The target was a tetratricopeptide repeat protein from Streptomyces griseofuscus.

Target sequence: MHQEIDNAYGVTLQRYRLGEALAHLGELERAAELLERARDEFAADGRTRLTGRAEFALGGVYARLGRGEEAGARYRAALEGTRAVRGVRDEARALDALAELAASLGEEREAEEHRTAARELWERLGLTGAGSDR

Starting minibinder sequence: MTIEEMKEILKEELNEENPNYNKTLIILGALLRYFIEALKEDPDSPEVREEGEEVKELAKLFIEYLEKKEKQ

The two are predicted to dock like this:
């Protein structure tokens, strides 16, 4: 029983990691499938931080697939999750991604709003300026 | 432990009648994390991508194997 719970979580985590790797390899449709499964499994298990990370990865995959509305929805879900668990670095990354997406869609006011919010968080983390490790 | 040693351990566990799930999950996780970071550093390297294809196939096979065990 305890072993089964650990194994299920471990499998979901590796599915998530494989999805990320596939995205970096450019296998975007397959990445989306794995990340969607992992996202759903993390959410069902109450893993808010990992749910948010899977949503963020999905946002990037959908953006590269040209699915801007879906990308925005995923990045906003990621942003919400990062705030719930106070993951400031992940929050800043989500805001940067939303800014980039908004800019690509010609939404310059929204892009600047996200950039400003992200800049504040990066400054709090000390990760501004040349060579910052974001 | 080297990347090649990790790959060999996973191949051995896939051939076992009763694989050690925790051991293989830990090693698979380490390999995937290593590969993700390597791709971030050098995303267009033919060498990184070739190694990544092997790790991808191992991960795919092992995840499919574990999924089948979950359903049983």
């Amino acid at each position: 029983m305890h072993q089964e719970i650990d194994n299920a979580y471990g499998v979901t985590l590796q599915r998530y990691r494989l999805g990320e790797a596939l995205a970096h390899l450019g296998e975007l449709e397959r990445a989306a499938e794995l990340l969607e499964r992992a996202r759903d499994e993390f959410a069902a298990d109450g893993r808010t931080r990992l749910t948010g990370r899977a949503e963020f990865a999905l946002g990037g995959v959908y953006a590269r697939l040209g699915r801007g509305e879906e990308a925005g929805a995923r990045y906003r879900a990621a942003l919400e999750g990062t705030r719930a668990v106070r993951g400031v670095r992940d929050e800043a990354r989500a805001l940067d991604a939303l800014a980039e997406l908004a800019a690509s869609l010609g939404e310059e006011r929204e892009a600047e709003e996200h950039r400003t919010a992200a800049r504040e968080l990066w400054e709090r983390l000390g990760l501004t300026g040349a060579g910052s490790d974001r | 432990m080297t990347i090649e040693e990790m790959k060999e351990i996973l191949k051995e566990e896939l051939n076992e009648e009763n694989p050690n799930y925790n051991k293989t999950l830990i090693i698979l996780g380490a390999l995937l994390r290593y590969f993700i970071e390597a791709l971030k550093e050098d995303p267009d390297s033919p060498e990184v991508r070739e190694e990544g294809e092997e790790v991808k196939e191992l991960a795919k096979l092992f995840i499919e194997y574990l999924e089948k065990k979950e359903k049983q």

All structures and changes in binding described here came from a computational model that scored predicted interfaces, and none was measured.

## Design 1: positions 56 and 67

With K56Q + E67P in the binder's third helix, the modelled interface deteriorated sharply. K56 had lain against target L22 and L25 and formed a salt bridge with E27, while binder E67 had paired with target R15 and R37. Both charges were removed, and proline tends to disrupt helices. No reliable complex was predicted, and either edit could have been responsible.

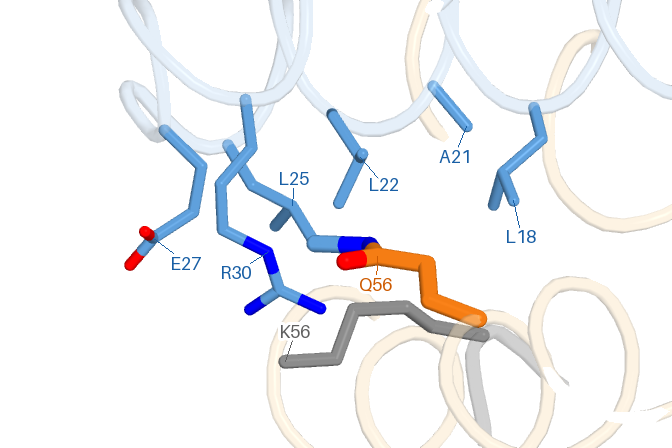
K56Q near target L22, L25 and E27, with the old side chain in gray, the new one in orange and target residues in blue. These views use one predicted model apiece and draw its polar contacts as dashes; the description keeps to bonds found in a majority of the models.

## Design 2: position 36

I36L, in the second helix, left predicted affinity essentially unchanged. Leucine kept isoleucine's contacts with target R17 and A21 and also reached E20. The binder shifted, gaining packing along its third helix while losing some at L39 and K40. These changes may have offset one another, and the starting sequence remained the working design.

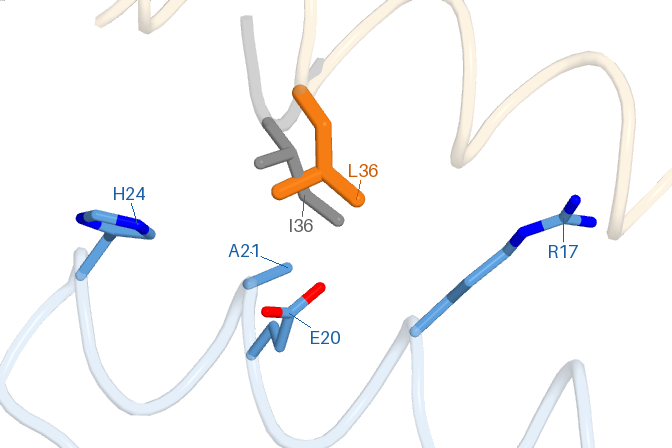
I36L beside target R17, E20, A21 and H24.

## Design 3: positions 35 and 39

The pair F35E + L39Q ranked far lower, with no dependable binding pose. Binder F35 had covered target A21 and L25, and binder L39 had rested on target H24 and L25. Polar replacements were probably ill suited to this largely hydrophobic patch, although their separate effects could not be distinguished.

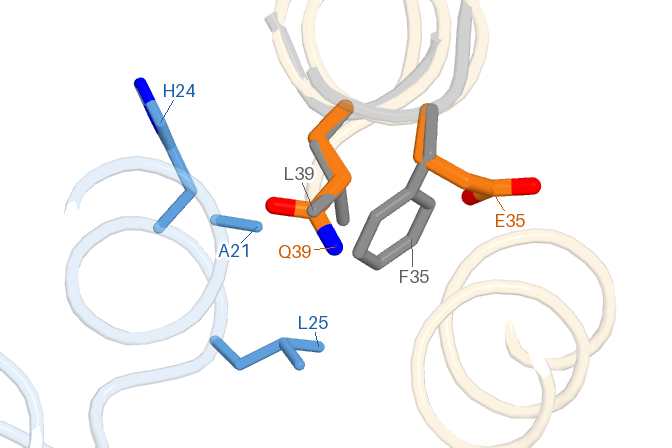
F35E + L39Q laid onto the earlier design's pose, near target A21, H24 and L25.

## Design 4: positions 22 and 25

N22Q + L25K ranked about level with the working design and was not retained. Binder N22 had only grazed the target, and glutamine found no lasting partner. Binder L25 had packed against target G10 and V11; lysine instead made a backbone hydrogen bond to target Q14, while binder G29 lost its own. The result suggested that leucine was dispensable here.

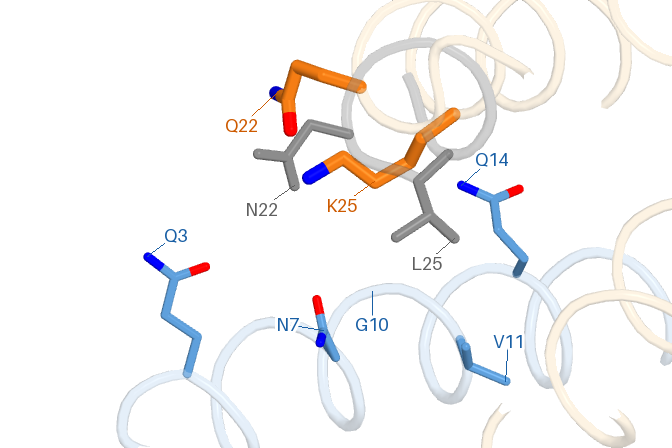
N22Q + L25K near target N7, G10, V11 and Q14.

## Design 5: positions 29 and 49

Predicted affinity decreased steeply with G29A + R49Y. Binder G29 had made a backbone hydrogen bond to target Q14, and binder R49 had both packed against target L25 and hydrogen-bonded to its backbone. An added methyl group might have crowded the first site, or tyrosine might have failed to replace arginine's reach at the second. The model could not place the binder with confidence.

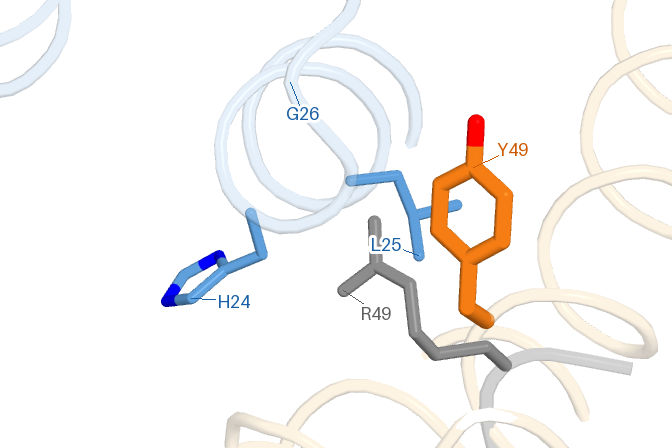
R49Y beside target H24, L25 and G26.

## Design 6: positions 21, 25, 39 and 56

Y21M + L25R + L39F + K56R was greatly inferior by the score. The original second-helix residues had touched target N7, G10, V11, H24 and L25, and binder K56 had paired with target E27. With much of the interface altered at once and no credible pose to inspect, the loss could not be assigned to one edit.

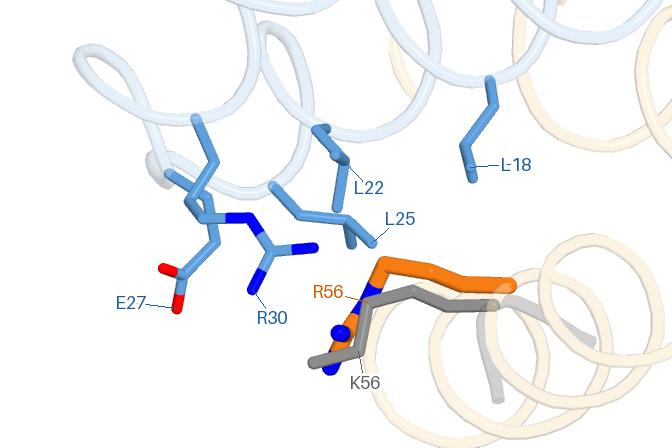
K56R among target L18, L22, L25, E27 and R30.

## Design 7: position 32

L32F alone made the modelled interface deteriorate severely. Binder L32 had nestled among target Q14, R17 and L18, and phenylalanine yielded no convincing complex. Since both side chains are hydrophobic, the likely difficulty was shape: a broad, rigid ring may not fit a space that suits leucine.

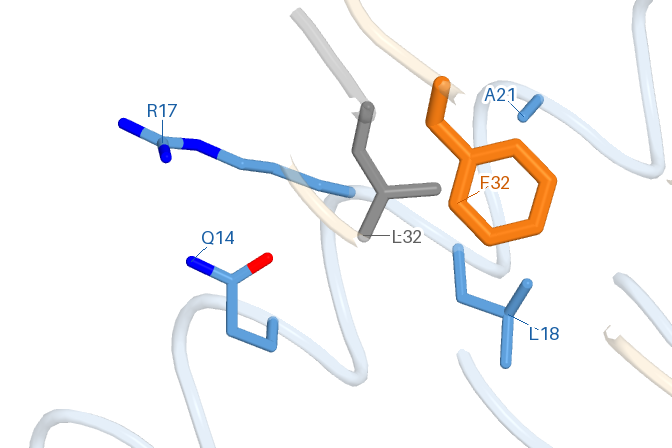
L32F among target Q14, R17, L18 and A21.

## Design 8: positions 39 and 53

With L39I + E53N, the modelled interface improved. Binder I39 still packed against target H24 but gave up leucine's contact with target L25. Binder E53 had sat near the similarly charged target E27, whereas neutral asparagine only brushed that area. Relief of repulsion was a plausible explanation, though neither edit was tested alone. Both entered the working design.

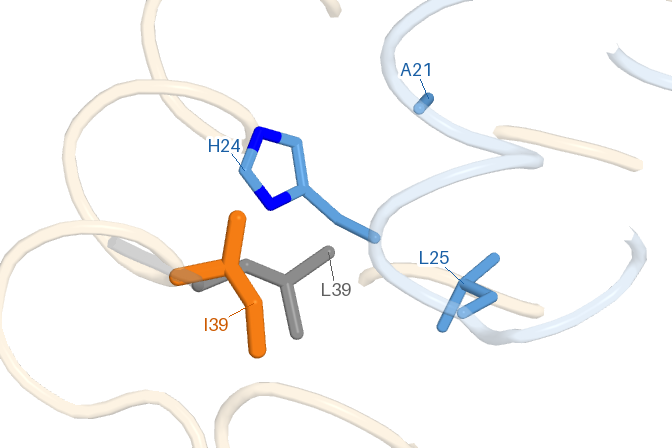
L39I near target A21, H24 and L25.

## Design 9: position 60

K60F increased predicted affinity and was carried forward. The binder's lysine had placed a positive charge near target R30. Phenylalanine removed that charge and packed against target L18, L22, R30 and L34. The gain probably reflected both reduced repulsion and the covering of hydrophobic surface, since an aromatic ring can lie comfortably against leucines and the carbon chain of arginine.

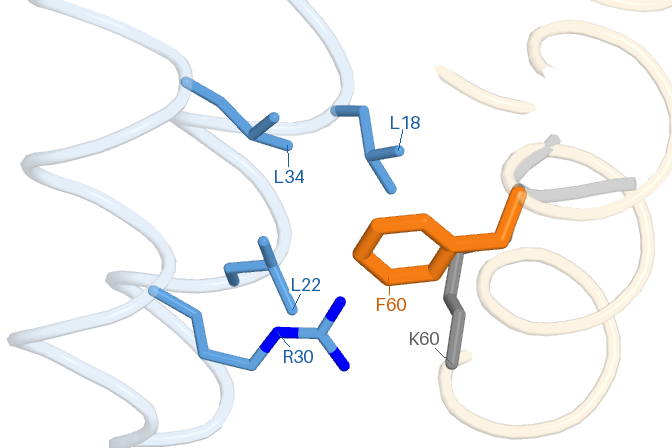
K60F among target L18, L22, R30 and L34.

## Design 10: positions 21, 22, 59 and 67

The combination Y21E + N22T + A59E + E67D ranked much lower than the working design. Binder E21 and T22 hydrogen-bonded to target N7, and binder E59 gained a salt bridge with target R30. However, the shorter D67 lost glutamate's bridges to target R15 and R37, and E59 brought a charge against target L18.

The pose also shifted, separating binder F35 from target A21 and L25 and breaking a hydrogen bond that binder R49 had been making to the target H24 backbone. The new polar contacts apparently could not compensate.

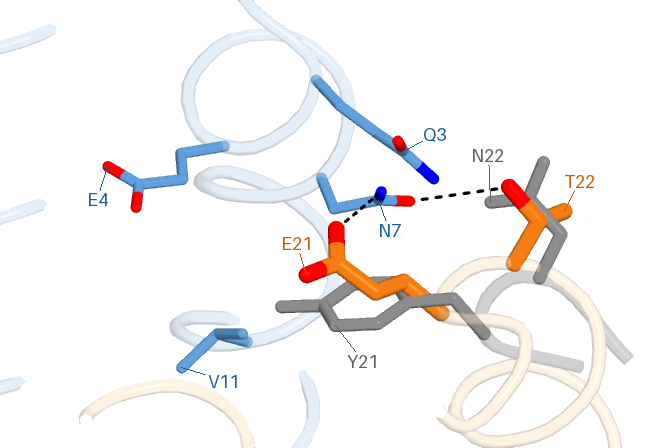
Y21E + N22T near target Q3, E4, N7 and V11.

## Design 11: position 33

After R33P, predicted affinity decreased substantially. Binder R33 had packed against target R17 despite their like charges. Proline kept the contact and removed the repulsion, but binder R49 lost its hydrogen bond to the target H24 backbone. Proline cannot donate a backbone hydrogen bond, so strain in the second helix probably outweighed any electrostatic benefit.

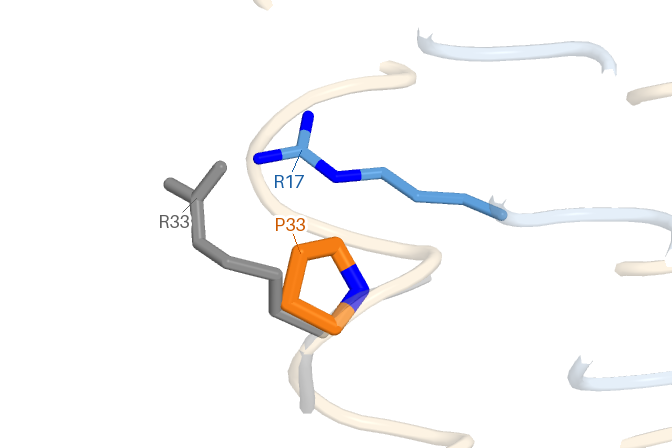
R33P beside target R17.

## Design 12: position 70

E70K made no appreciable difference to the ranking and was set aside. The binder's glutamate, near the end of the third helix, had only skimmed target N7, A8 and V11, and lysine skimmed A8. Binder E67 lost its bridge to target R37, but this peripheral charge reversal seemed to matter little.

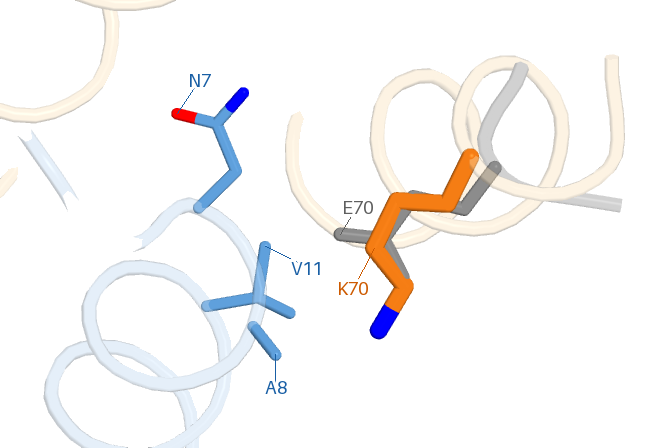
E70K near target N7, A8 and V11.

## Design 13: position 59

By the score, A59M was markedly inferior, and no trustworthy pose emerged. Binder A59 had sat directly against target L18. Methionine suits a leucine neighbor chemically, so its length was the more likely problem. The glutamate in design 10, although accompanied by other edits, was also consistent with a preference for a small residue.

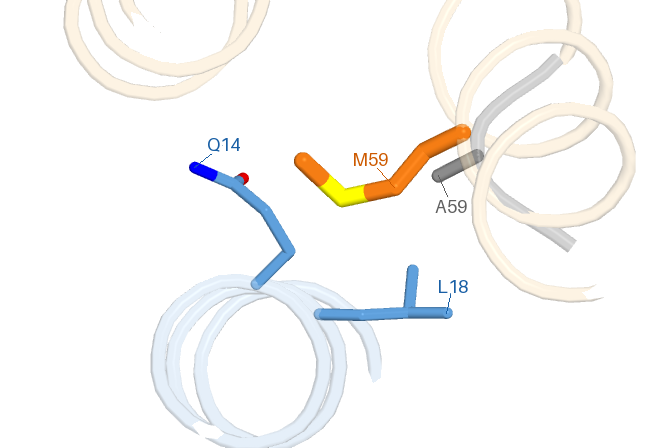
A59M beside target Q14 and L18.

## Design 14: position 56

K56R, this time alone, ranked far lower. Arginine preserved lysine's packing against target L18, L22 and L25 and its salt bridge with E27, and even added packing against E27. Elsewhere, binder R49 lost its hydrogen bond to the target H24 backbone. The local contacts did not explain so large a drop, but the result showed that this edit could have contributed to the outcome of design 6.

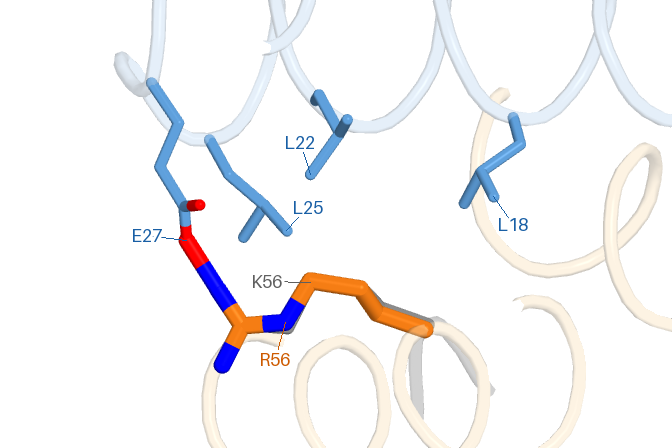
K56R among target L18, L22, L25 and E27.

## Design 15: position 28

The modelled interface deteriorated greatly with L28Y. Binder L28 had packed against target Q14, whereas the tyrosine variant had no well-defined pose. The larger ring and its hydroxyl may have been hard to accommodate, much as added bulk appeared to be at position 32, one helical turn away.

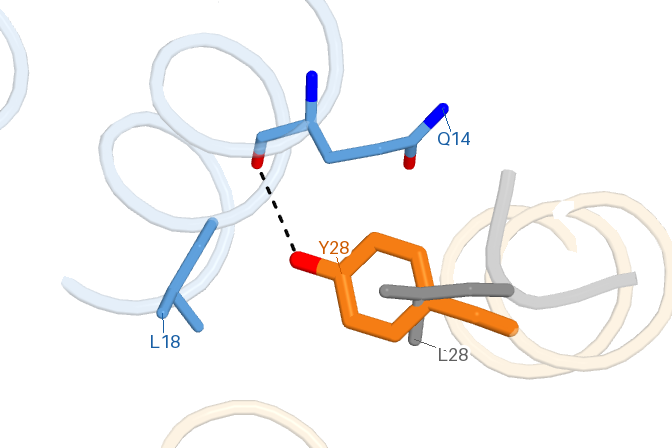
L28Y near target Q14 and L18.

## Design 16: position 32

L32K brought a large decrease in predicted affinity, leaving the binder's placement uncertain. Lysine would have put a positive charge where leucine had packed against target Q14, R17 and L18, close to the arginine's own charge. Together with L32F, this suggested that the site needed a side chain both nonpolar and moderate in size.

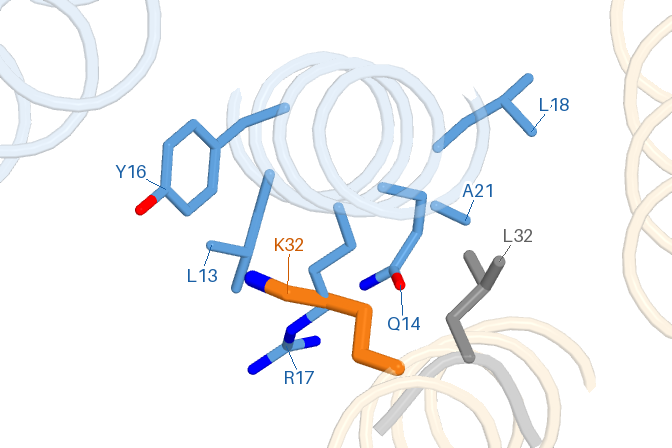
L32K laid onto the earlier design's pose, near target Q14, R17, L18 and A21.

## Design 17: positions 36 and 62

For I36L + F62Y, predicted affinity held roughly steady, and the working design stayed as it was. Binder L36 again added target E20 to its contacts with R17 and A21, while neither aromatic residue at position 62 engaged the target consistently. Binder N22 gained a contact with target I5, but binder Y21 and K40 lost theirs with N7 and H24, possibly canceling any benefit.

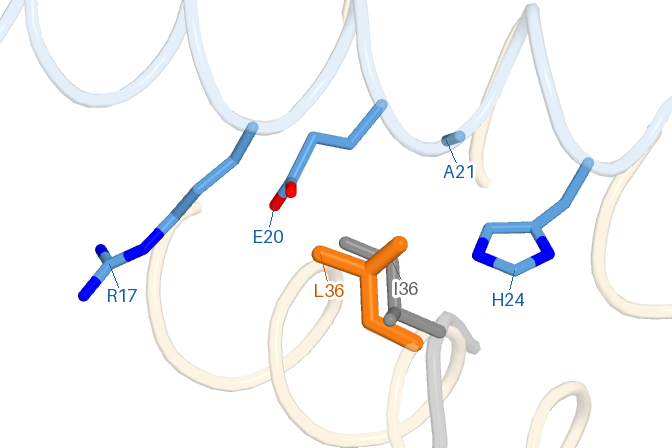
I36L beside target R17, E20, A21 and H24.

## Design 18: positions 21, 25, 62 and 63

Y21L + L25N + F62Y + I63F was superior by the score and became the working design. Where binder L25 had simply packed against target G10 and V11, asparagine lay against G10 and Q14 and hydrogen-bonded to the G10 backbone and to Q14. Binder F63 extended isoleucine's contact with target Q14 to R15 and L18.

Binder L21 lost tyrosine's contact with target N7, and binder Y62 only grazed target V11. Binder L28 and G29 also let go of target Q14, and binder F60 of target L34. The new hydrogen bonds and wider aromatic packing were the likeliest sources of the gain, but no edit was isolated.

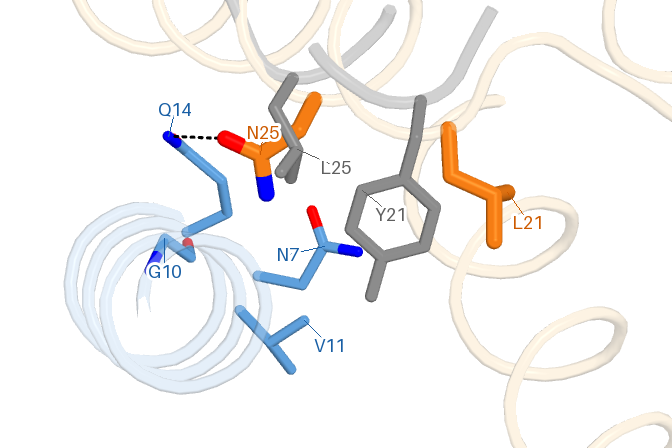
Y21L + L25N near target N7, G10, V11 and Q14.

## What the predictions favored

The best design overall was design 18, which carried Y21L + L25N + L39I + E53N + K60F + F62Y + I63F. It ranked far higher than the start and had a confidently predicted interface.

Final sequence: MTIEEMKEILKEELNEENPNLNKTNIILGALLRYFIEAIKEDPDSPEVREEGNEVKELAFLYFEYLEKKEKQ

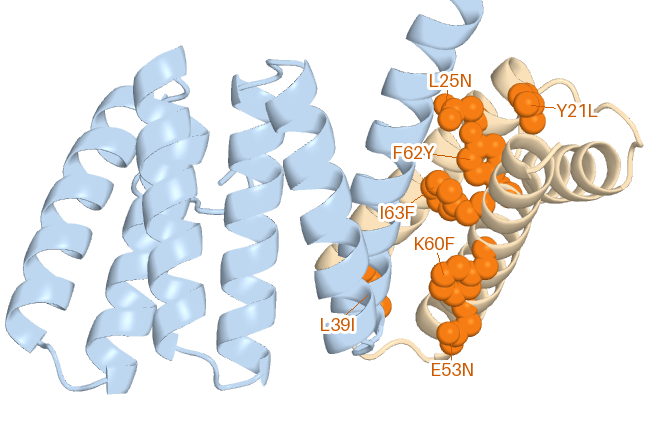
The final complex, with the target in pale blue, the binder in pale orange and side chains that differ from the start as orange spheres.

The predictions favored closely fitted hydrophobic side chains over the target helix running from Q14 to L25. On the binder, that meant leucine at 32, a small alanine at 59 and phenylalanine at 60, all meeting target L18. Binder F35, I36 and I39 covered target A21, H24 and L25, with leucine an acceptable alternative at 36. Phenylalanine at 63 belonged to the best combination, though its individual value was unresolved.

Around this core, the favored binder residues were lysine at 56 to pair with target E27, and arginine at 49 to reach the backbone of target H24 and L25. A neutral residue at 53, near target E27, and asparagine at 25, facing target G10 and Q14, each accompanied a predicted gain.

The changes to avoid in the binder were added bulk at 28, 32 or 59, positive charge at 32, arginine at 56, proline within the contacting helices, and polar replacement of 35 and 39 together. Removing a like charge paid off in the model when the replacement also suited the surface and the helix, while extra contacts alone did not ensure a higher rank.